Student: One arginine stands out at this site on DNA polymerase III subunit theta: it sits on a helix, with the antibody's light-chain loops gathered around it. What holds the starting Fv there?

The target sequence: MSEFNLSVRSKEDQDRIAVDLAASGVAFKERLNQPVVPEIVAREVPEELREYFLERLRHYRQLSQQLPKASDPQYSEMAEANKK

The starting Fv: VH: QVQLVESGGGVVRPGRSLRLSCAASGFTFNSKVENWVRQAPGKGLEWVAYINLELGTKYYRDSVKGRFTISRDDSKNTLYLQMNSLRTEDTAVYYCARRTEVKKKRSSWIYGMGVWGLGTTVTVSS VL: DIVMTQSPLSLSVTPGEPASISCRSSQSLVNSYGKNYLDWYLQKPGHSPQLLIYLASNRFSGVPDRFSGSGSGTEYTLKISRVEAEDVGVYYCMQARDIPYTFGQGTKLEIK

Predicted starting complex, target first:
Amino acid sequence: MSEFNLSVRSKEDQDRIAVDLAASGVAFKERLNQPVVPEIVAREVPEELREYFLERLRHYRQLSQQLPKASDPQYSEMAEANKK
Amino acid sequence: QVQLVESGGGVVRPGRSLRLSCAASGFTFNSKVENWVRQAPGKGLEWVAYINLELGTKYYRDSVKGRFTISRDDSKNTLYLQMNSLRTEDTAVYYCARRTEVKKKRSSWIYGMGVWGLGTTVTVSS
Amino acid sequence: DIVMTQSPLSLSVTPGEPASISCRSSQSLVNSYGKNYLDWYLQKPGHSPQLLIYLASNRFSGVPDRFSGSGSGTEYTLKISRVEAEDVGVYYCMQARDIPYTFGQGTKLEIK
């Protein structure tokens, strides 16, 4: 086993992970046309991590552009298929 | 000294359009959050719309949503409000206002609108 | 929408005396870090609004120290320790906790 598997995440690392998840949540809700208010999410981010949140938000927004839009017929067809 | 100047107001009949501009003069930092706030004659302040360049978002009060469009020309540091399908209840003085950001050792956001324009009057009447 | 209610709506004060304006919100304005998203503005007669207090208690640059803000949650107060003639105008609270941003009705301060 390696030291990397036994590493204990610092509080700062845990906060950055939480901010990263918040940013991805915003970007994917936006893409799927689900309700989200990015300003409200940003207000729950520690002030010292604001720039990190903005960086991750830009990243996930760019990444989410590779998904079909919520109005795309593929999503409606997939949703119906999954109900079986 | 930072000064915001609105223009584009006027007197129009209902159903018409106007475009308001808000230009910065003097020494200006690029603001990341810009607002339109209006005040009907003899009434209080009413927030209309804002644009947040950091988050890439635009928001509108419900009564203007679908009729008004906030936008910004970054090359001119100018804020716009395109007002379509104007109604008599849109009659007001329109102010542009910017969030003031102060960089400190620890990031300390100022969420208040610290810089206001002089106002431009829009009158919508028959 | 968050409703902001100011009281009193009108206030007449002798110069040199204190003044106090209340602002109540229909929902809490506090985030998870204890920040209160409540601002105070003054609109002097014939002028654009100007920021006095942000995040409930912080004086904006250039605002005299006779102005102070306090409160948390849904109850906020603006105090002027000694009213001066230049303080005449309409005072507004505004919440920036949730969209749409909303103002109180305004409190007109006059000198006796």

Tutor: That is target R43. In the light chain (LC), N31, A96 and Y101 hydrogen-bond with it and Y37 rests against it. The heavy chain (HC) surrounds target E39 with CDR-H2 and also reaches target R50. Numbering runs sequentially along each chain, without an antibody scheme. All the structures, and all verdicts on whether binding rises, falls or holds, come from calculation rather than measurement.

Student: With the start as the running best, what does LC N31Y do?

Tutor: Predicted binding is about the same. In CDR-L1, asparagine's hydrogen bond to the target R43 backbone gives way to tyrosine lying against target I40. Nearby contacts disappear, including the salt bridge from LC R97 to target E44, so gains and losses may cancel. The start remains the running best.

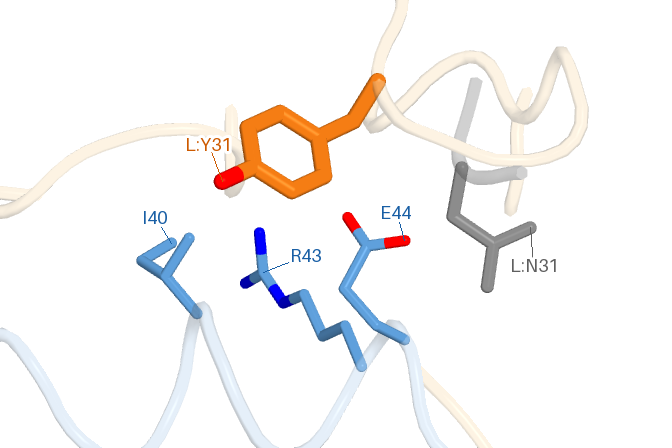
LC N31Y beside target I40, R43 and E44, with the old side chain gray, the new one orange and target residues blue. In every panel, a dashed line is a polar contact in that particular model; some don't hold up in repeat predictions, and the text doesn't count them.

Student: How about HC S108H, in CDR-H3?

Tutor: The calculation has no real preference. Serine only grazes target E47 and histidine finds no lasting partner, so little seems to be at stake.

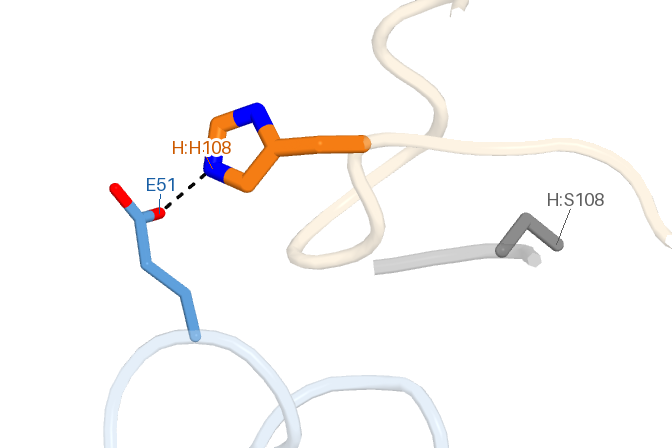
HC S108H with target E51, the old binder superimposed on the new pose.

Student: What happens with HC L55K?

Tutor: It is predicted to weaken binding. This CDR-H2 leucine nestles against target E39, A42 and L54, while its backbone hydrogen-bonds to target R61. The lysine mutant cannot be placed reliably, so its contacts are unknown. Putting a charge on a largely nonpolar patch is a plausible cost.

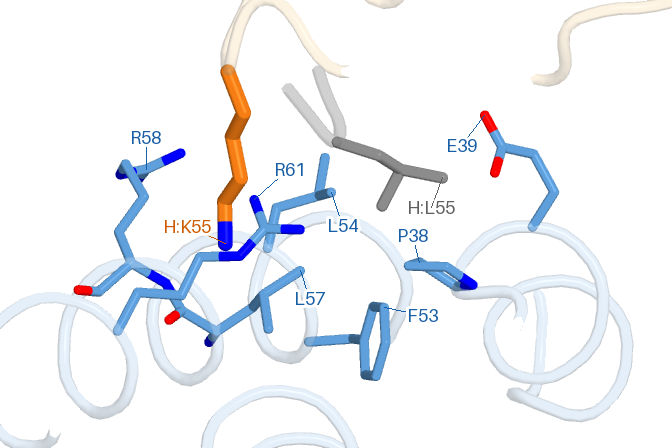
HC L55K overlaid on the earlier design's pose, among target residues including E39, L54 and R61.

Student: And LC I99F, in CDR-L3?

Tutor: Predicted binding is stronger, and this mutant becomes the running best. Isoleucine hardly reaches target V37 and E39, whereas phenylalanine settles against both, probably because its broad ring spans the gap. Elsewhere, HC T57 meets target E39 and HC K103 gains a salt bridge to target E51. Meanwhile HC Y50 and HC N52 lose their hydrogen bonds to target E39, and HC L55 leaves target A42.

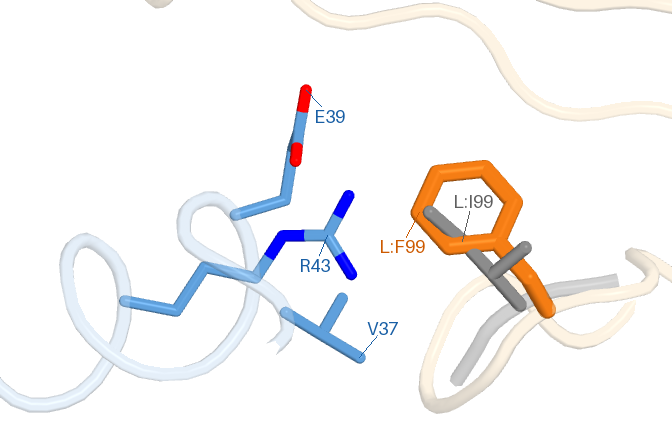
LC I99F with target V37, E39 and R43.

Student: What does HC W109D do on that background?

Tutor: It leaves predicted binding essentially unchanged. The CDR-H3 tryptophan lies against target R50, and aspartate forms a salt bridge with it instead; arginine can partner either a ring or a carboxylate. HC R106 gains contact with target E47, while the HC K103 bridge to target E51 goes. The exchange looks even, and tryptophan stays.

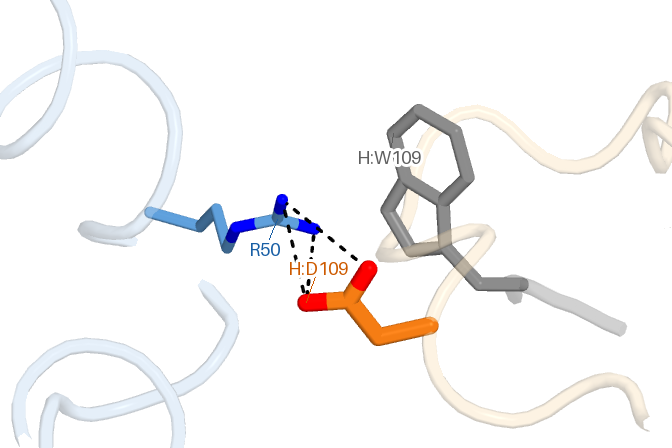
HC W109D with target R50, the old binder superimposed on the new pose.

Student: How does LC S32Y fare?

Tutor: By the score, it is level with the running best. Serine hydrogen-bonds to target E44 through both backbone and side chain, and tyrosine keeps only the backbone bond. The HC K103 bridge is absent here too, suggesting that neither lost interaction is decisive.

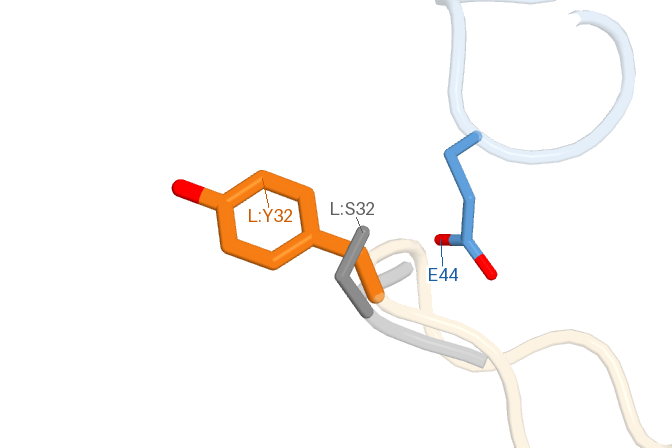
LC S32Y with target E44.

Student: What about HC W109P?

Tutor: Predicted binding holds about steady. Proline only skims target E47 and R50, giving up tryptophan's packing, and the HC K103 bridge again disappears. With aspartate also tolerated, the large ring appears dispensable.

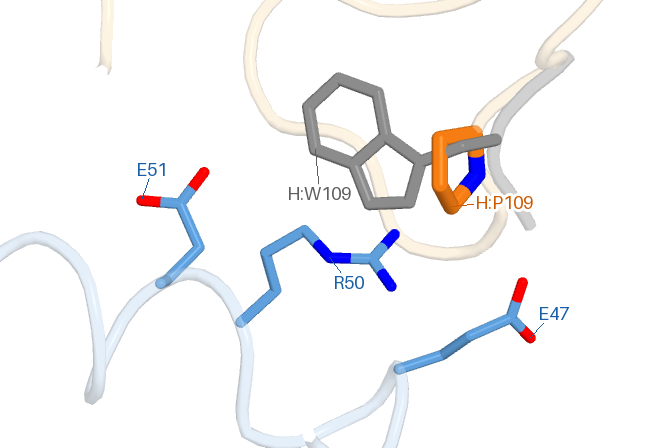
HC W109P with target E47, R50 and E51.

Student: What comes of HC G56I, in CDR-H2?

Tutor: The calculation favors it, so it joins LC I99F in the running best. The contacts do not explain why. Glycine and isoleucine both just brush target R61, and the only new feature is LC R97 approaching the similarly charged target R43, hardly an obvious benefit. Isoleucine might restrain the loop, but that is conjecture.

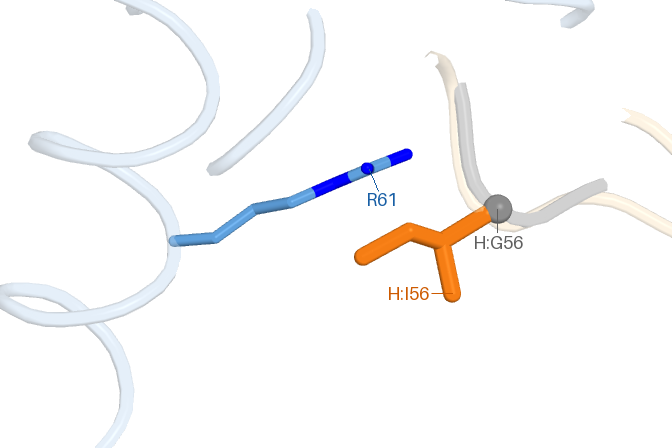
HC G56I with target R61.

Student: And next door, HC L55M?

Tutor: Predicted binding is far weaker. In the running best, leucine fits against target P38, E39 and L54 and keeps its backbone bond to target R61. With methionine, no dependable arrangement of the complex emerges. Since methionine is uncharged and hydrophobic, charge cannot explain both this and lysine; leucine's compact, branched shape may be what matters.

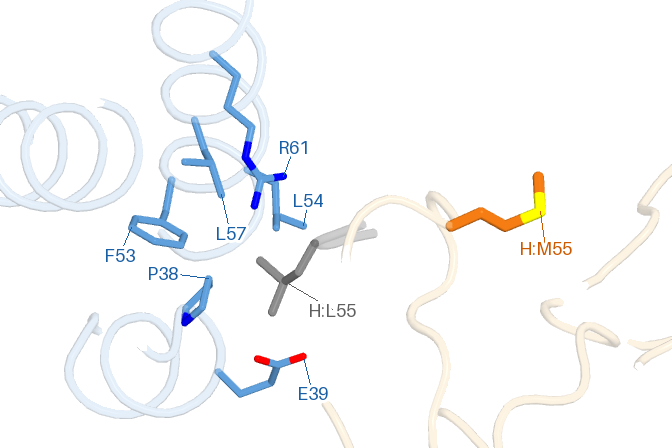
HC L55M overlaid on the earlier design's pose, among target residues including P38, E39, L54 and R61.

Student: How does LC F99L compare?

Tutor: It is inferior by the score, so phenylalanine stays. Leucine makes only glancing contact with target V37 and I40, where the ring sits firmly against target V37 and E39. HC N52 regains its hydrogen bond to target E39, while LC R97 loses both its backbone bond and its close charge approach to target R43. Leucine and isoleucine both fall short, which suggests that hydrophobicity needs the ring's reach here.

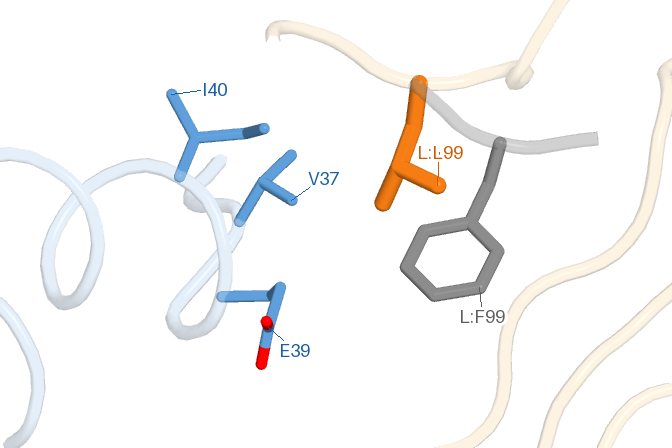
LC F99L with target V37, E39 and I40.

Student: What is the verdict on HC R106K?

Tutor: No appreciable change in binding is predicted. This CDR-H3 arginine is at the fringe of target E47 and E48, and lysine has no consistent contact. The salt bridge from LC K35 to target E47 also goes, at no evident cost.

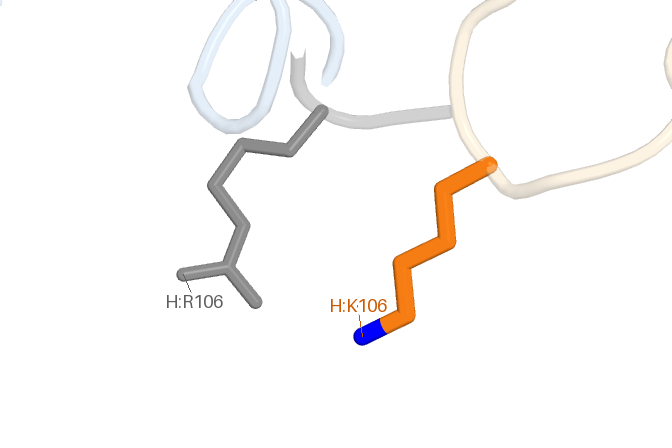
HC R106K, the old binder superimposed on the new pose, with no target residue near enough to draw.

Student: And LC A96S?

Tutor: The calculation treats it as neutral. Both residues hydrogen-bond to target R43 through the CDR-L3 backbone, and the added hydroxyl picks up no target partner.

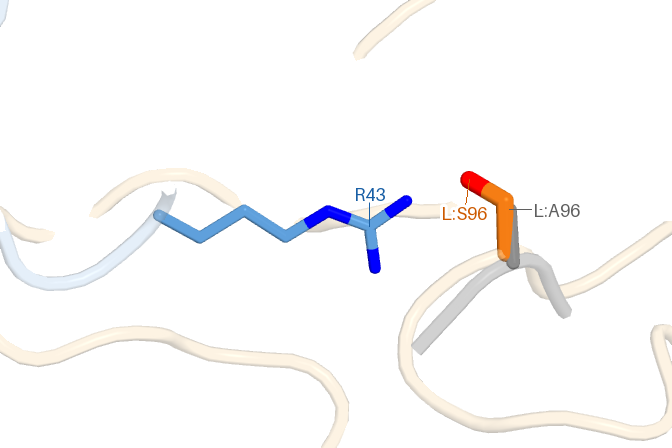
LC A96S with target R43.

Student: What does HC R106L give?

Tutor: Much the same predicted binding. Leucine drops arginine's faint contacts with target E47 and E48 and makes no stable ones. Keeping the charge with lysine and removing it with leucine come out alike, so it seems to contribute little.

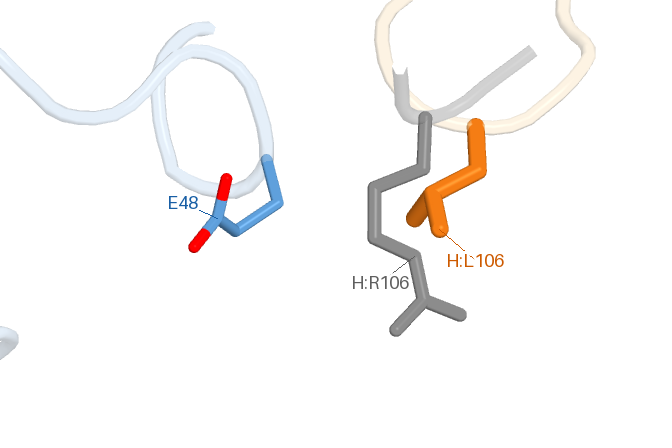
HC R106L with target E48.

Student: How about LC Y33N, in CDR-L1?

Tutor: This replacement is predicted to strengthen binding and is carried into the running best. Tyrosine lies along target E44, V45 and P46 and hydrogen-bonds to the E44 backbone; asparagine bonds to the target R43 backbone instead. LC N31 trades its own bond to that backbone for hydrogen bonds to the target R43 and E44 side chains, plus packing against R43. LC S32 loses its backbone bond to target E44, and HC Y59 leaves target V37. The smaller polar residue may let the loop fit more closely around the arginine.

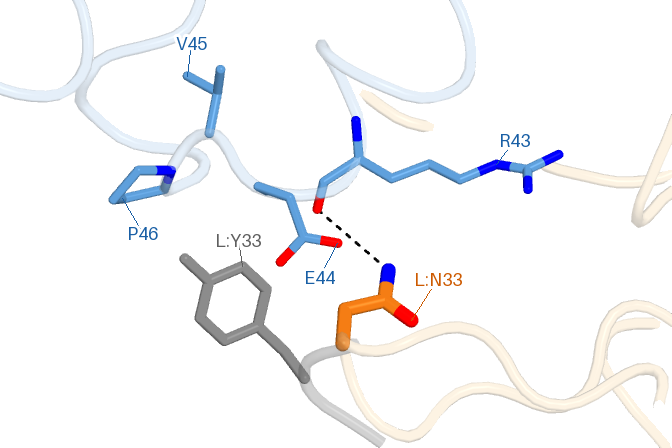
LC Y33N with target R43, E44, V45 and P46.

Student: What follows from HC S107D?

Tutor: It roughly ties with the running best by the score. This serine hydrogen-bonds to the target E47 backbone in the starting design, but by now scarcely meets that residue. Aspartate makes no persistent contact, so its charge apparently has little to act on.

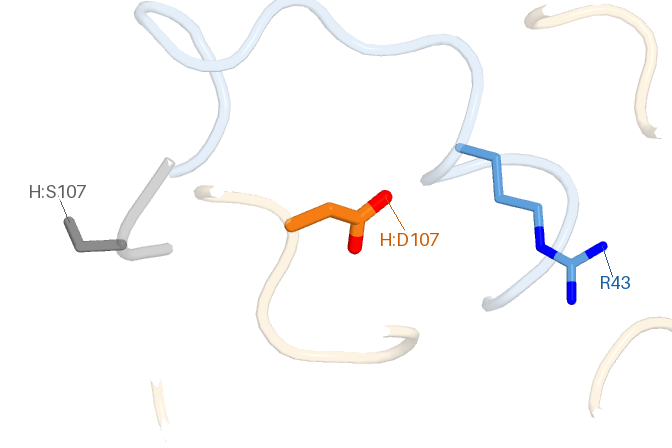
HC S107D with target R43, the old binder superimposed on the new pose.

Student: And LC A96Y?

Tutor: Predicted binding is similar again. The backbone hydrogen bond to target R43 survives, and the ring adds no contact. That alanine, serine and tyrosine all serve fits a position working through its main chain.

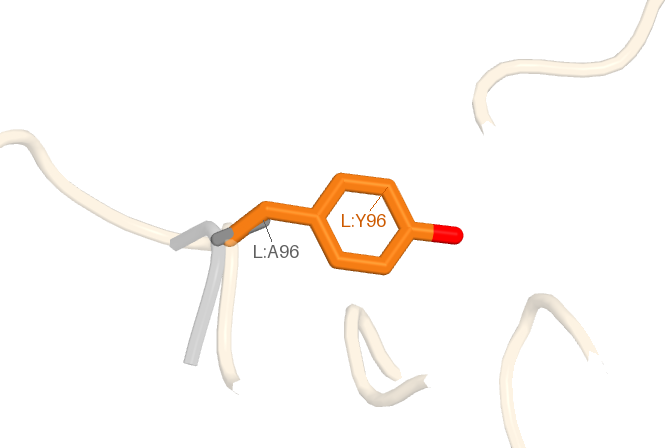
LC A96Y, with no target residue near enough to draw.

Student: What does HC L55Y do?

Tutor: It is disfavored by the calculation. Leucine here touches target P38 and E39; tyrosine extends that to target A42, F53, L54 and L57, retaining the backbone bond to target R61. Other contacts appear, including the LC K35 bridge to target E47, but LC N31 and LC S32 lose hydrogen bonds to target E44. Perhaps the bulkier ring shifts how the Fv sits. Touching more of the target need not mean fitting it better.

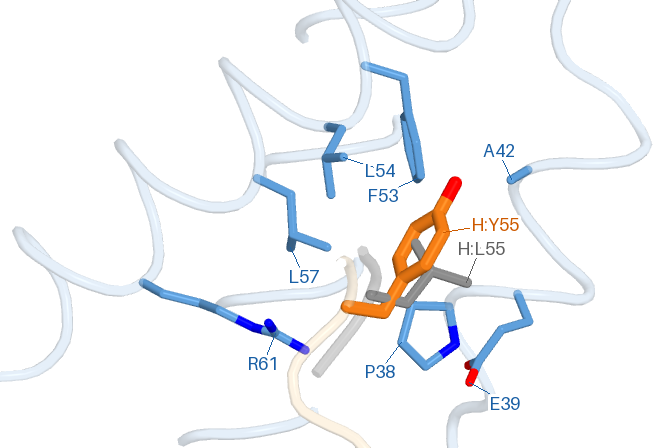
HC L55Y with target P38, E39, A42, F53, L54, L57 and R61.

Student: How does HC K58Y fare?

Tutor: It makes little difference to predicted binding. Neither side chain at this CDR-H2 position engages the target consistently, and lysine stays.

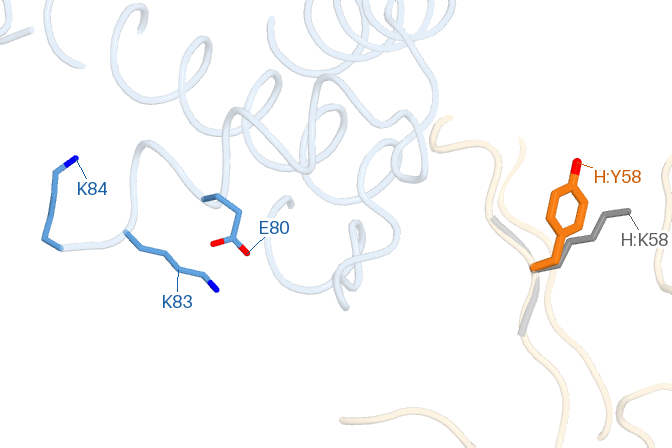
HC K58Y with target E80, K83 and K84.

Student: Which design ranks highest overall?

Tutor: The one carrying LC I99F, HC G56I and LC Y33N. Its predicted binding is far stronger than the start's, and its interface is modelled with confidence.

Its sequence: VH: QVQLVESGGGVVRPGRSLRLSCAASGFTFNSKVENWVRQAPGKGLEWVAYINLELITKYYRDSVKGRFTISRDDSKNTLYLQMNSLRTEDTAVYYCARRTEVKKKRSSWIYGMGVWGLGTTVTVSS VL: DIVMTQSPLSLSVTPGEPASISCRSSQSLVNSNGKNYLDWYLQKPGHSPQLLIYLASNRFSGVPDRFSGSGSGTEYTLKISRVEAEDVGVYYCMQARDFPYTFGQGTKLEIK

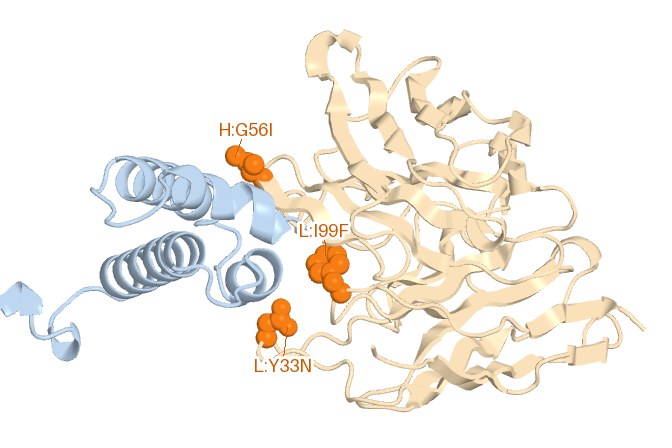
The whole final complex, with the target pale blue, the binder pale orange and side chains that differ from the start as orange spheres.

Student: So what does this target want from a binder?

Tutor: The predictions favor a close fit around target E39 and a polar network around target R43 and E44. That means phenylalanine at LC 99 against target V37 and E39, and leucine at HC 55 against target P38 and E39, with the hydroxyl-bearing HC Y50, HC T57 and HC Y59 hydrogen-bonding to that glutamate. Isoleucine is preferred to glycine at HC 56, for unclear reasons. Small polar residues at LC 31 to 33 serve target R43 and E44, though only LC 33 shows a preference over tyrosine. LC Y37 and the backbones of LC 96 and LC 97 also hold target R43, and HC E54 pairs with target R50, but no mutant tests the need for those contacts directly.

The calculation tolerates the replacements tried at HC 58, HC 106 to 109 and LC 96 without rewarding them. It argues against leucine or isoleucine at LC 99, tyrosine at LC 33, and exchanging HC L55 for lysine, tyrosine or, above all, methionine.